# Side-chain edits in a minibinder against a nuclear transport factor 2 family protein

The target was a nuclear transport factor 2 family protein from Actinomycetes.

Target sequence: MVAGAAVLLAAAGCSSGEQEHAGHAHPAESASPVSTSAPVPVGSNAKLVTDFYTQAFVHRDVAGASQIYVAESYIQHNPQVPNGRAAFVDTMGPYVKDGVTFRIGRVVAEGDIVVVHAESIEKDGQRSAVADFFRVENGKIVEHWDVIQAIPADTANGNPMVPGTATSQAPGHR

Starting minibinder: SKEKILEIIARLEREIKKLKKQLPRLQKQLAAAIAQGGPKGDAEAAALKLQIADAQFQINRASRMVSGQKKELAKQ

A model of the two together, with the target as the first chain:
Amino acid sequence: MVAGAAVLLAAAGCSSGEQEHAGHAHPAESASPVSTSAPVPVGSNAKLVTDFYTQAFVHRDVAGASQIYVAESYIQHNPQVPNGRAAFVDTMGPYVKDGVTFRIGRVVAEGDIVVVHAESIEKDGQRSAVADFFRVENGKIVEHWDVIQAIPADTANGNPMVPGTATSQAPGHR
Amino acid sequence: SKEKILEIIARLEREIKKLKKQLPRLQKQLAAAIAQGGPKGDAEAAALKLQIADAQFQINRASRMVSGQKKELAKQ
């Protein structure tokens, strides 16, 4: 008998009881994720972050993208990356160049916050689900948080943790 | 610069060491939760398994970041 590897969410806030029986009324409605253009970002913030993310992580140009889109004072909440645009470039540039790849699954925007839901694939093939939160101010990315979780080999439901992305790079816009 | 790259490596390696120190403590807590059993022990064990997996994941990611930095250092 093989116990399935149930990878539970890393509950940073210790709110593991959030999935109440009564509170889970109708969460199953998924947007049409197979359409790469269906979840078009509504405001300029979503497009700005998508363009940044595509250039930095899909096209592996962290330095160039950061110079264009990221504020010098960039506030960082990932515990492994210091504050500031320069520190972000210095820390993440070599990591991205070394072979990690990213595929955008979905972009959601509300107000000055944009979330990119993506899959990262390490050089050795390990996959992770990433939710990257960005705050945009005056046409620049000024703040970032993320949640990153390893994608397990087995799941209780058989569904992808990141909405179906194209079999190639995320589709470009503009 | 070479100095900046070495500073980044040192910081990441300190984070890796800190995370590696957490693992034995979490493993001990997991063993205790498993031994307790029941609904409370099972819930604690599940939460601890996630914390252990997260710590291992963070170690691996930081190690890959160090690898990228070492490649950059070799170019200097």

All structures and effects on binding described here were predicted by computation, not measured.

## Ile8Leu/Arg11Met

Ile8Leu/Arg11Met, in the binder's first helix, was predicted to destabilize the complex severely. Ile8 had rested against target Asp90, while Arg11 had touched target Pro82 and hydrogen-bonded to Thr91 and the Gln80 backbone. Methionine cannot replace those bonds, but the mutant could not be placed reliably, and neither edit could be blamed alone.

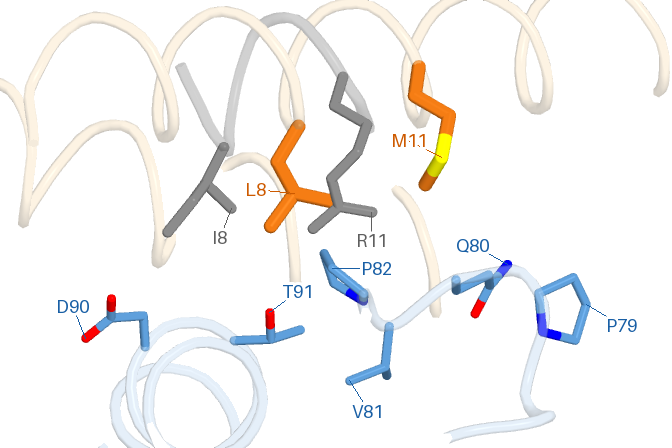
Ile8Leu/Arg11Met near target Gln80, Pro82, Asp90 and Thr91, with old side chains gray, new ones orange and target residues blue. These views use one predicted model apiece and draw its polar contacts as dashes; the text counts only contacts that most of the models share.

## Leu50Trp

Leu50Trp, in the second helix, scored about level with the parent sequence and was not kept. Leu50 had no consistent partner. Tryptophan reached target Gln149 as the binder repositioned, but the added contact brought no predicted benefit.

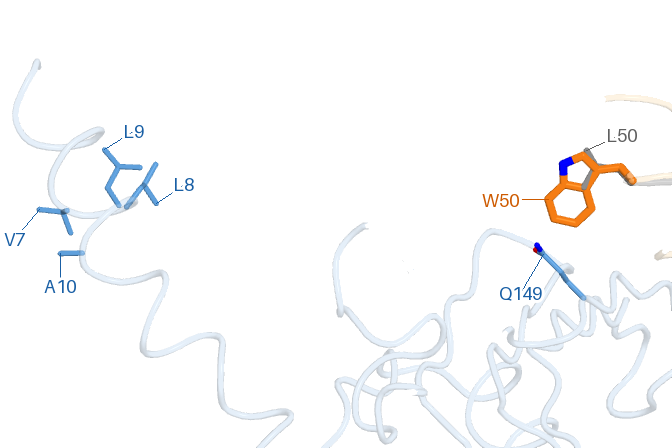
Leu50Trp with target Val7, Leu8, Leu9, Ala10 and Gln149.

## Met65Val

The second-helix mutant Met65Val came out far behind in the prediction. Met65 had lain against target Tyr95, whereas valine gave no dependable binding mode. A short, β-branched side chain may fail to reach the aromatic ring, and it also suits a helix less well.

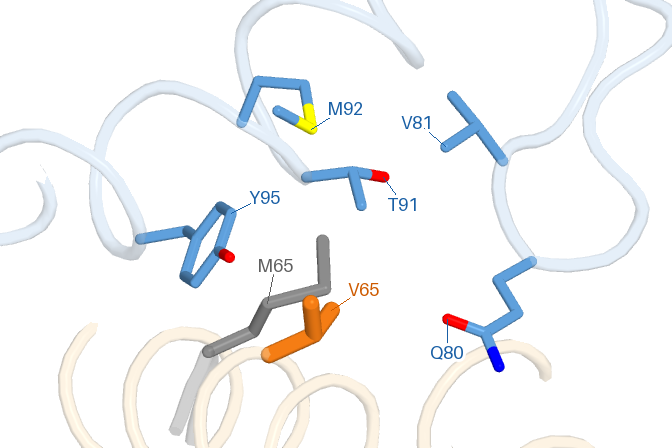
Met65Val with target Thr91, Met92 and Tyr95.

## Ile8Arg

Ile8Arg was much less likely to bind, by the model. Isoleucine had touched target Asp90, and although arginine might in principle pair with that acid, no convincing complex emerged. The position may need compact hydrophobic packing more than a complementary charge.

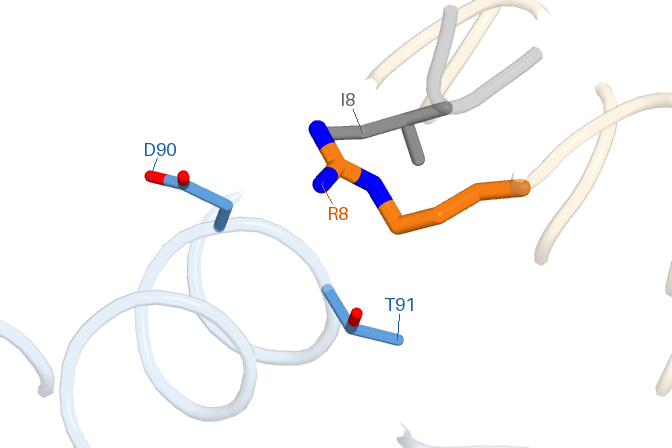
Ile8Arg with target Asp90 and Thr91.

## Arg64Leu

Arg64Leu, in the second helix, was predicted to be harmless but no improvement, leaving the parent sequence unchanged. Arg64 had formed salt bridges with target Glu122 and Asp124, hydrogen-bonded to Gln126 and touched Tyr95. Leucine contacted only Glu122. As the binder moved, its Asn60 and Ser67 gained hydrogen bonds to target Gln126 and Lys123, respectively, perhaps offsetting the loss.

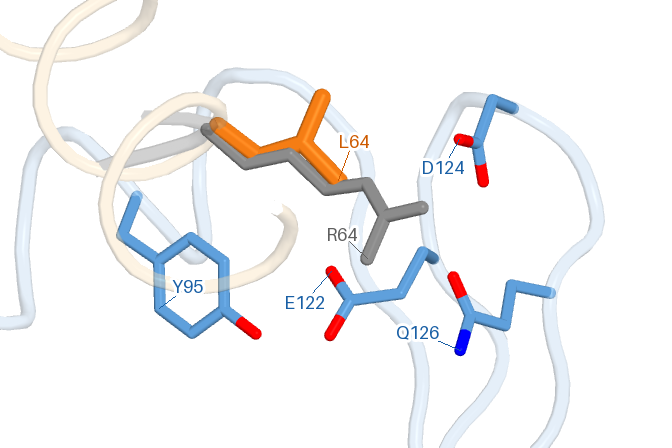
Arg64Leu with target Tyr95, Glu122, Asp124 and Gln126.

## Arg64Asn

Arg64Asn scored above the parent sequence and was carried forward. In place of arginine's salt bridges, asparagine hydrogen-bonded to target Glu122 and touched Lys123. The binder resettled, its Asn60 bonding to target Asp124 and Gln126 and its Ser67 to target Lys123. Both shorter replacements thus seemed to let neighboring residues engage, but asparagine also supplied a hydrogen bond that leucine could not.

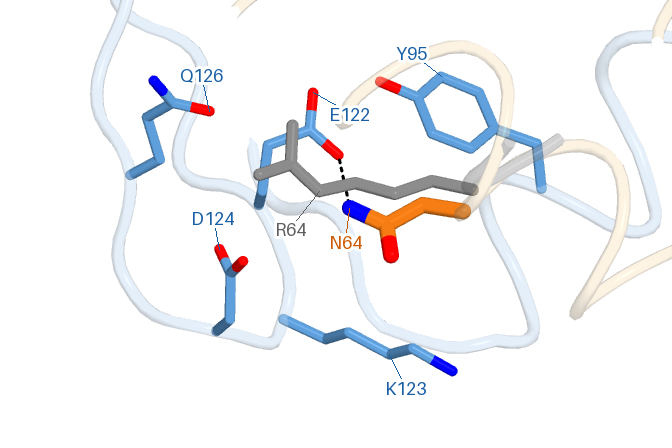
Arg64Asn with target Glu122, Lys123, Asp124 and Gln126.

## Gln58Phe/Ser67Glu

The second-helix pair Gln58Phe/Ser67Glu was predicted to stabilize the complex, and both edits were kept. Gln58 had only grazed target Gln80, whereas phenylalanine met Ile148, a hydrophobic partner on a target strand. Glu67 exchanged serine's hydrogen bonds to target Asp98 and Lys123 for a salt bridge to Lys123, despite Asp98's nearby negative charge.

In the adjusted complex, binder Asp54 bonded to the backbone of target Ala150, binder Phe57 left Ile148 and gained target Glu122 and Arg127, and binder Asn60 lost its bond to target Gln126. Either edit, or both, could account for the gain.

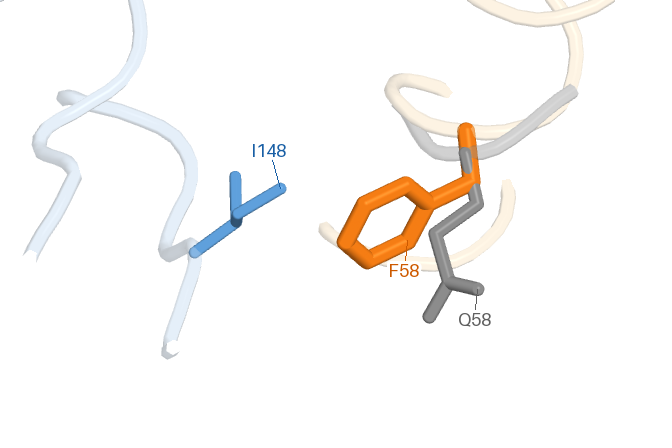
Gln58Phe with target Ile148.

## Gly68Ala

Gly68Ala came out ahead in the prediction and joined the parent sequence. Glycine had scarcely reached Pro94 and Asp98 on a target helix, while alanine sat against both. The added methyl group probably filled a small gap and may also have steadied the binder's second helix.

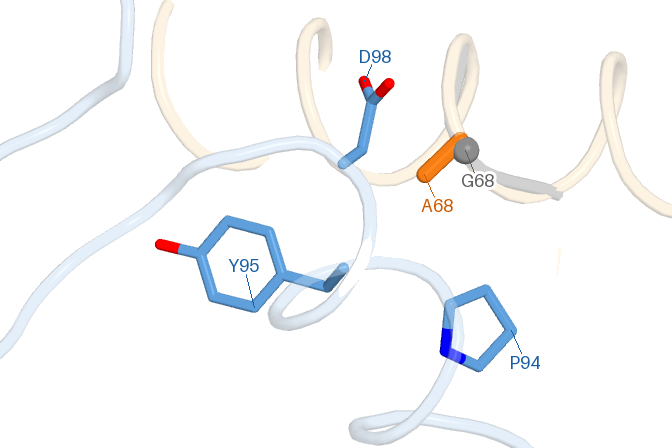
Gly68Ala with target Pro94, Tyr95 and Asp98, the old binder superimposed on the new pose.

## Lys49Arg/Glu67Leu

Lys49Arg/Glu67Leu was predicted to be harmful. Neither lysine nor arginine at second-helix position 49 held onto the target, and Leu67 gave up the salt bridge to target Lys123 without finding another partner. That lost charge pair was the likelier cause, although the edits were not separated.

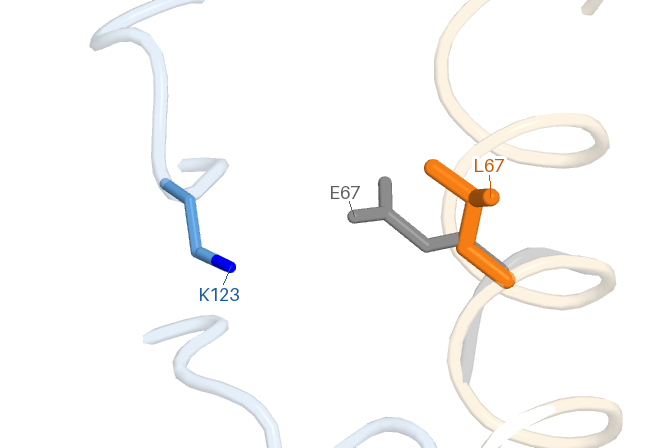
Glu67Leu with target Lys123.

## Phe58Trp/Glu67Asp

The mutant Phe58Trp/Glu67Asp scored below the parent sequence. Aspartate preserved the salt bridge to target Lys123, but tryptophan left target Ile148 for Ala10 and Gln80. The binder moved, and its Asp54 lost the bond to target Ala150. The larger ring may have fitted poorly, though the shorter acid could also have contributed.

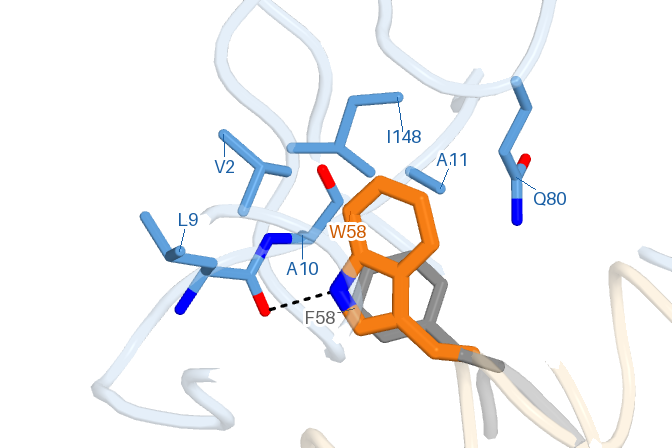
Phe58Trp with target Ala10, Gln80 and Ile148.

## Phe57His/Asn64Tyr

With Phe57His/Asn64Tyr, the design was less likely to bind, by the model. Phe57, in the second helix, had spread across target Glu122, Gln126, Arg127, Ser128 and Ala150. The more polar histidine retained Gln126 and Ala150 and bonded to the Arg127 backbone.

Tyr64 traded asparagine's bond to target Glu122 for one to Asp124 and spread onto Tyr95 and Lys123, while binder Phe58 lost target Ile148. Poorer hydrophobic packing may have outweighed the new bonds, but each edit's share was unknown.

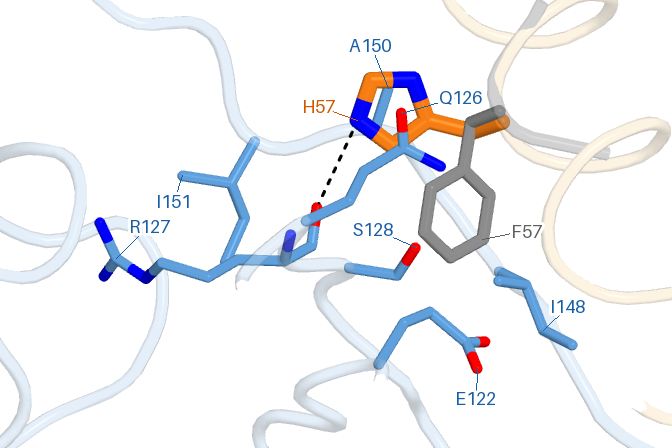
Phe57His with target Glu122, Gln126, Arg127, Ser128 and Ala150.

## Phe58Tyr/Gln69Met

Phe58Tyr/Gln69Met fell far behind in the prediction. Like tryptophan, tyrosine met target Gln80 instead of Ile148. Met69, in the second helix, touched target Thr91 and Pro94 but could not keep glutamine's hydrogen bond to the Asp90 backbone. The first helix slipped too, with Ile8 leaving target Asp90 and Arg11 leaving target Pro82. Disturbing two separate anchors together may explain the size of the loss.

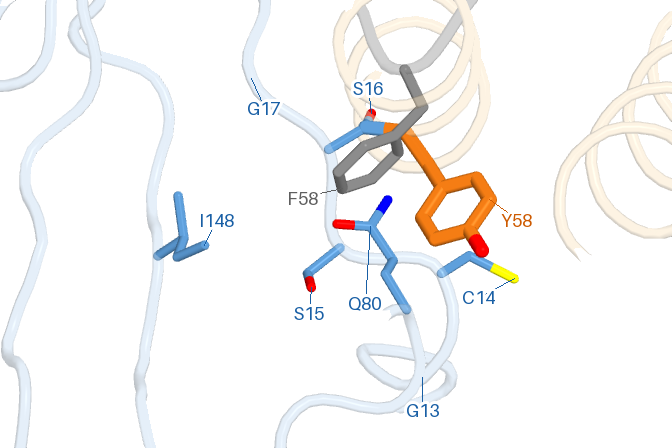
Phe58Tyr with target Gln80, Ile148 and Gly13 through Gly17.

## Asp54Tyr

Asp54Tyr was predicted to destabilize the complex greatly. Aspartate had accepted a hydrogen bond from the backbone of target Ala150, whereas tyrosine lay against target Leu8. In the displaced binder, Phe57 lost target Glu122 and Arg127. The small acid probably helped hold this stretch of the second helix in register.

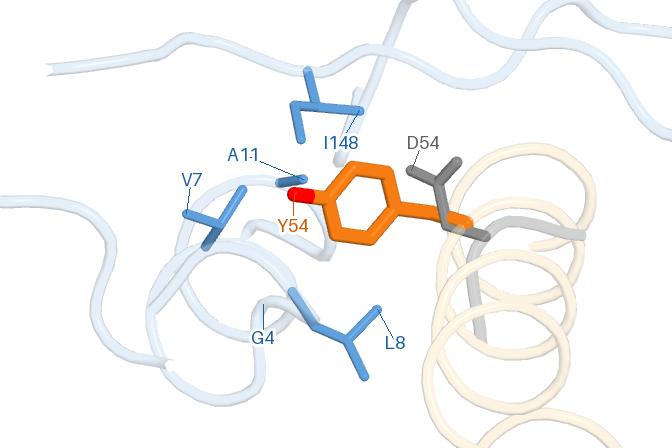
Asp54Tyr with target Val7, Leu8 and Ile148, the old binder superimposed on the new pose.

## Glu72Asp

Glu72Asp, near the end of the second helix, scored below the parent sequence. Both acids touched target Pro94, and binder Gln69 even gained a hydrogen bond to the backbone of target Thr91. The contacts did not explain the decline.

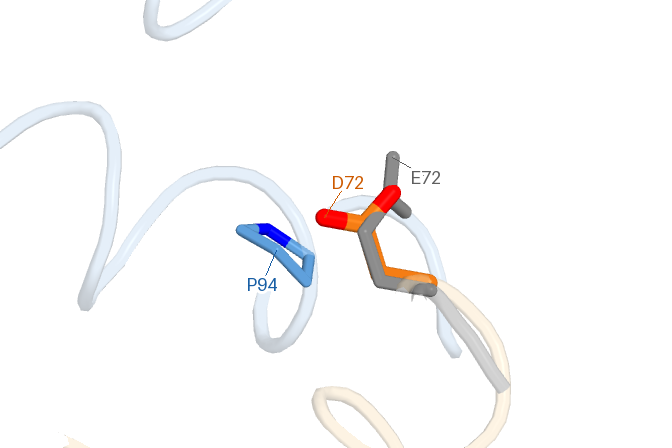
Glu72Asp with target Pro94.

## Glu15Ser/Asp54Ile

Glu15Ser/Asp54Ile was predicted to be very harmful. Glu15, in the first helix, had hydrogen-bonded to target Gln80, which serine hardly reached. Ile54 lost the bond to target Ala150 and merely brushed Ala5, while binder Phe57 and Arg61 both parted from target Glu122. The resemblance to Asp54Tyr suggested position 54 as a cause, without excluding a cost from serine.

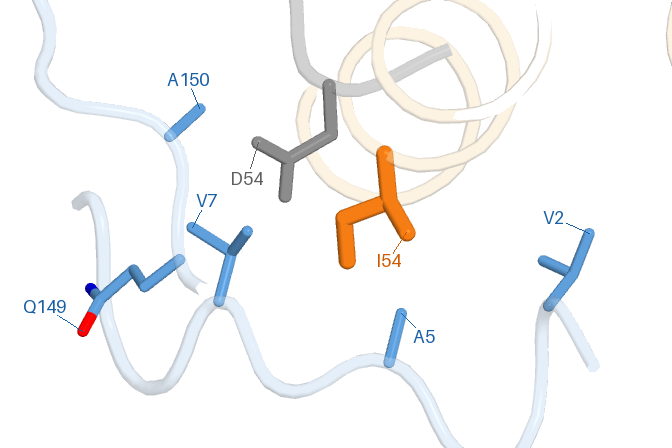
Asp54Ile with target Ala5, Gln149 and Ala150.

## Glu15Gln/Phe57Met

Glu15Gln/Phe57Met was more likely to bind, by the model, and became the parent sequence. Gln15 stayed against target Gln80 without glutamate's hydrogen bond. Met57 gave up target Glu122, Arg127 and Ser128, kept Gln126 and Ala150, and added Ile148 and Gln149. As the binder adjusted, its Asp54 also met Gln149. A flexible hydrophobic chain may follow this strand better than a rigid ring, but neither edit was tested alone.

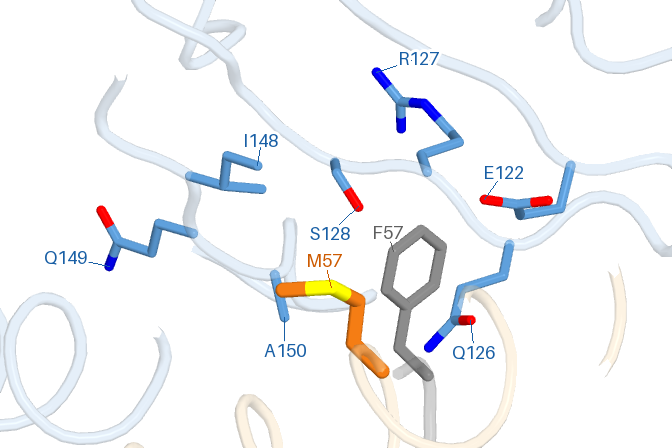
Phe57Met with target Gln126, Ile148, Gln149 and Ala150.

## Ile34Glu

Ile34Glu came out about even in the prediction and was not adopted. Neither side chain at this first-helix position made lasting contact with the target. The binder moved and its Arg61 lost target Glu122, with no evident cost.

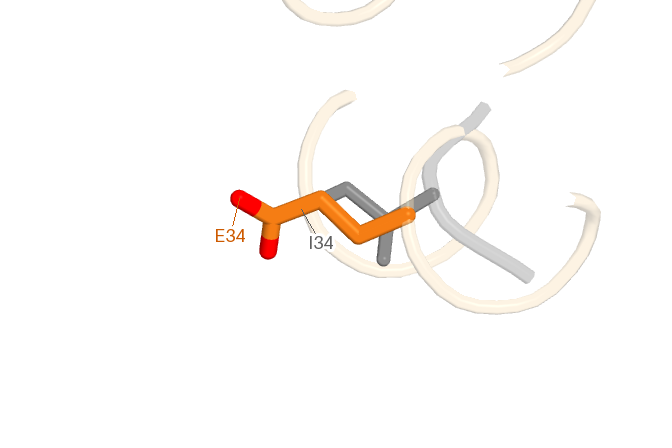
Ile34Glu, with no target residue near enough to be drawn.

## What the target wants from a binder

The best design carried Glu15Gln/Phe57Met/Gln58Phe/Arg64Asn/Ser67Glu/Gly68Ala. It scored far above the starting minibinder, and its interface was predicted with confidence.

Final minibinder: SKEKILEIIARLERQIKKLKKQLPRLQKQLAAAIAQGGPKGDAEAAALKLQIADAQMFINRASNMVEAQKKELAKQ

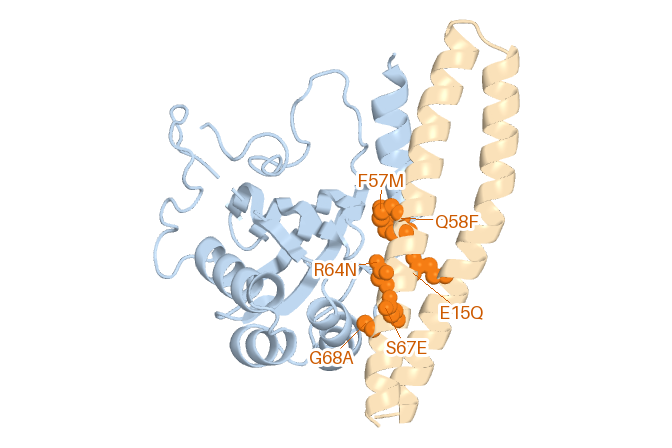
The final complex, with the target pale blue, the binder pale orange and side chains that differ from the start as orange spheres.

The predictions favored an interface carried mainly by the binder's second helix. Against the target strand from Ile148 to Ala150, they favored a small hydrogen-bond acceptor, Asp54, beside hydrophobic Met57 and Phe58. Against target Glu122 to Gln126, they favored short amides, Asn60 and Asn64, with Glu67 opposite target Lys123. The preferences at 57, 58 and 67 rested on paired edits and were less certain.

Along the target's helical surface from Asp90 to Asp98, the predictions favored hydrophobic Ile8, long and flexible Met65, alanine over glycine at 68, and glutamate over aspartate at 72. The best design also retained Gln69 bonded to the target backbone, Lys71 paired with target Asp98, and long polar side chains at 11 and 15 beside target Gln80.

The predictions argued most directly against arginine at binder position 8, valine at 65 and tyrosine at 54. Mutants with a larger or hydroxylated ring at 58, or leucine at 67, also fell behind, though always with a second edit. Extra contact alone, as with tryptophan at 50, was not enough to improve predicted binding.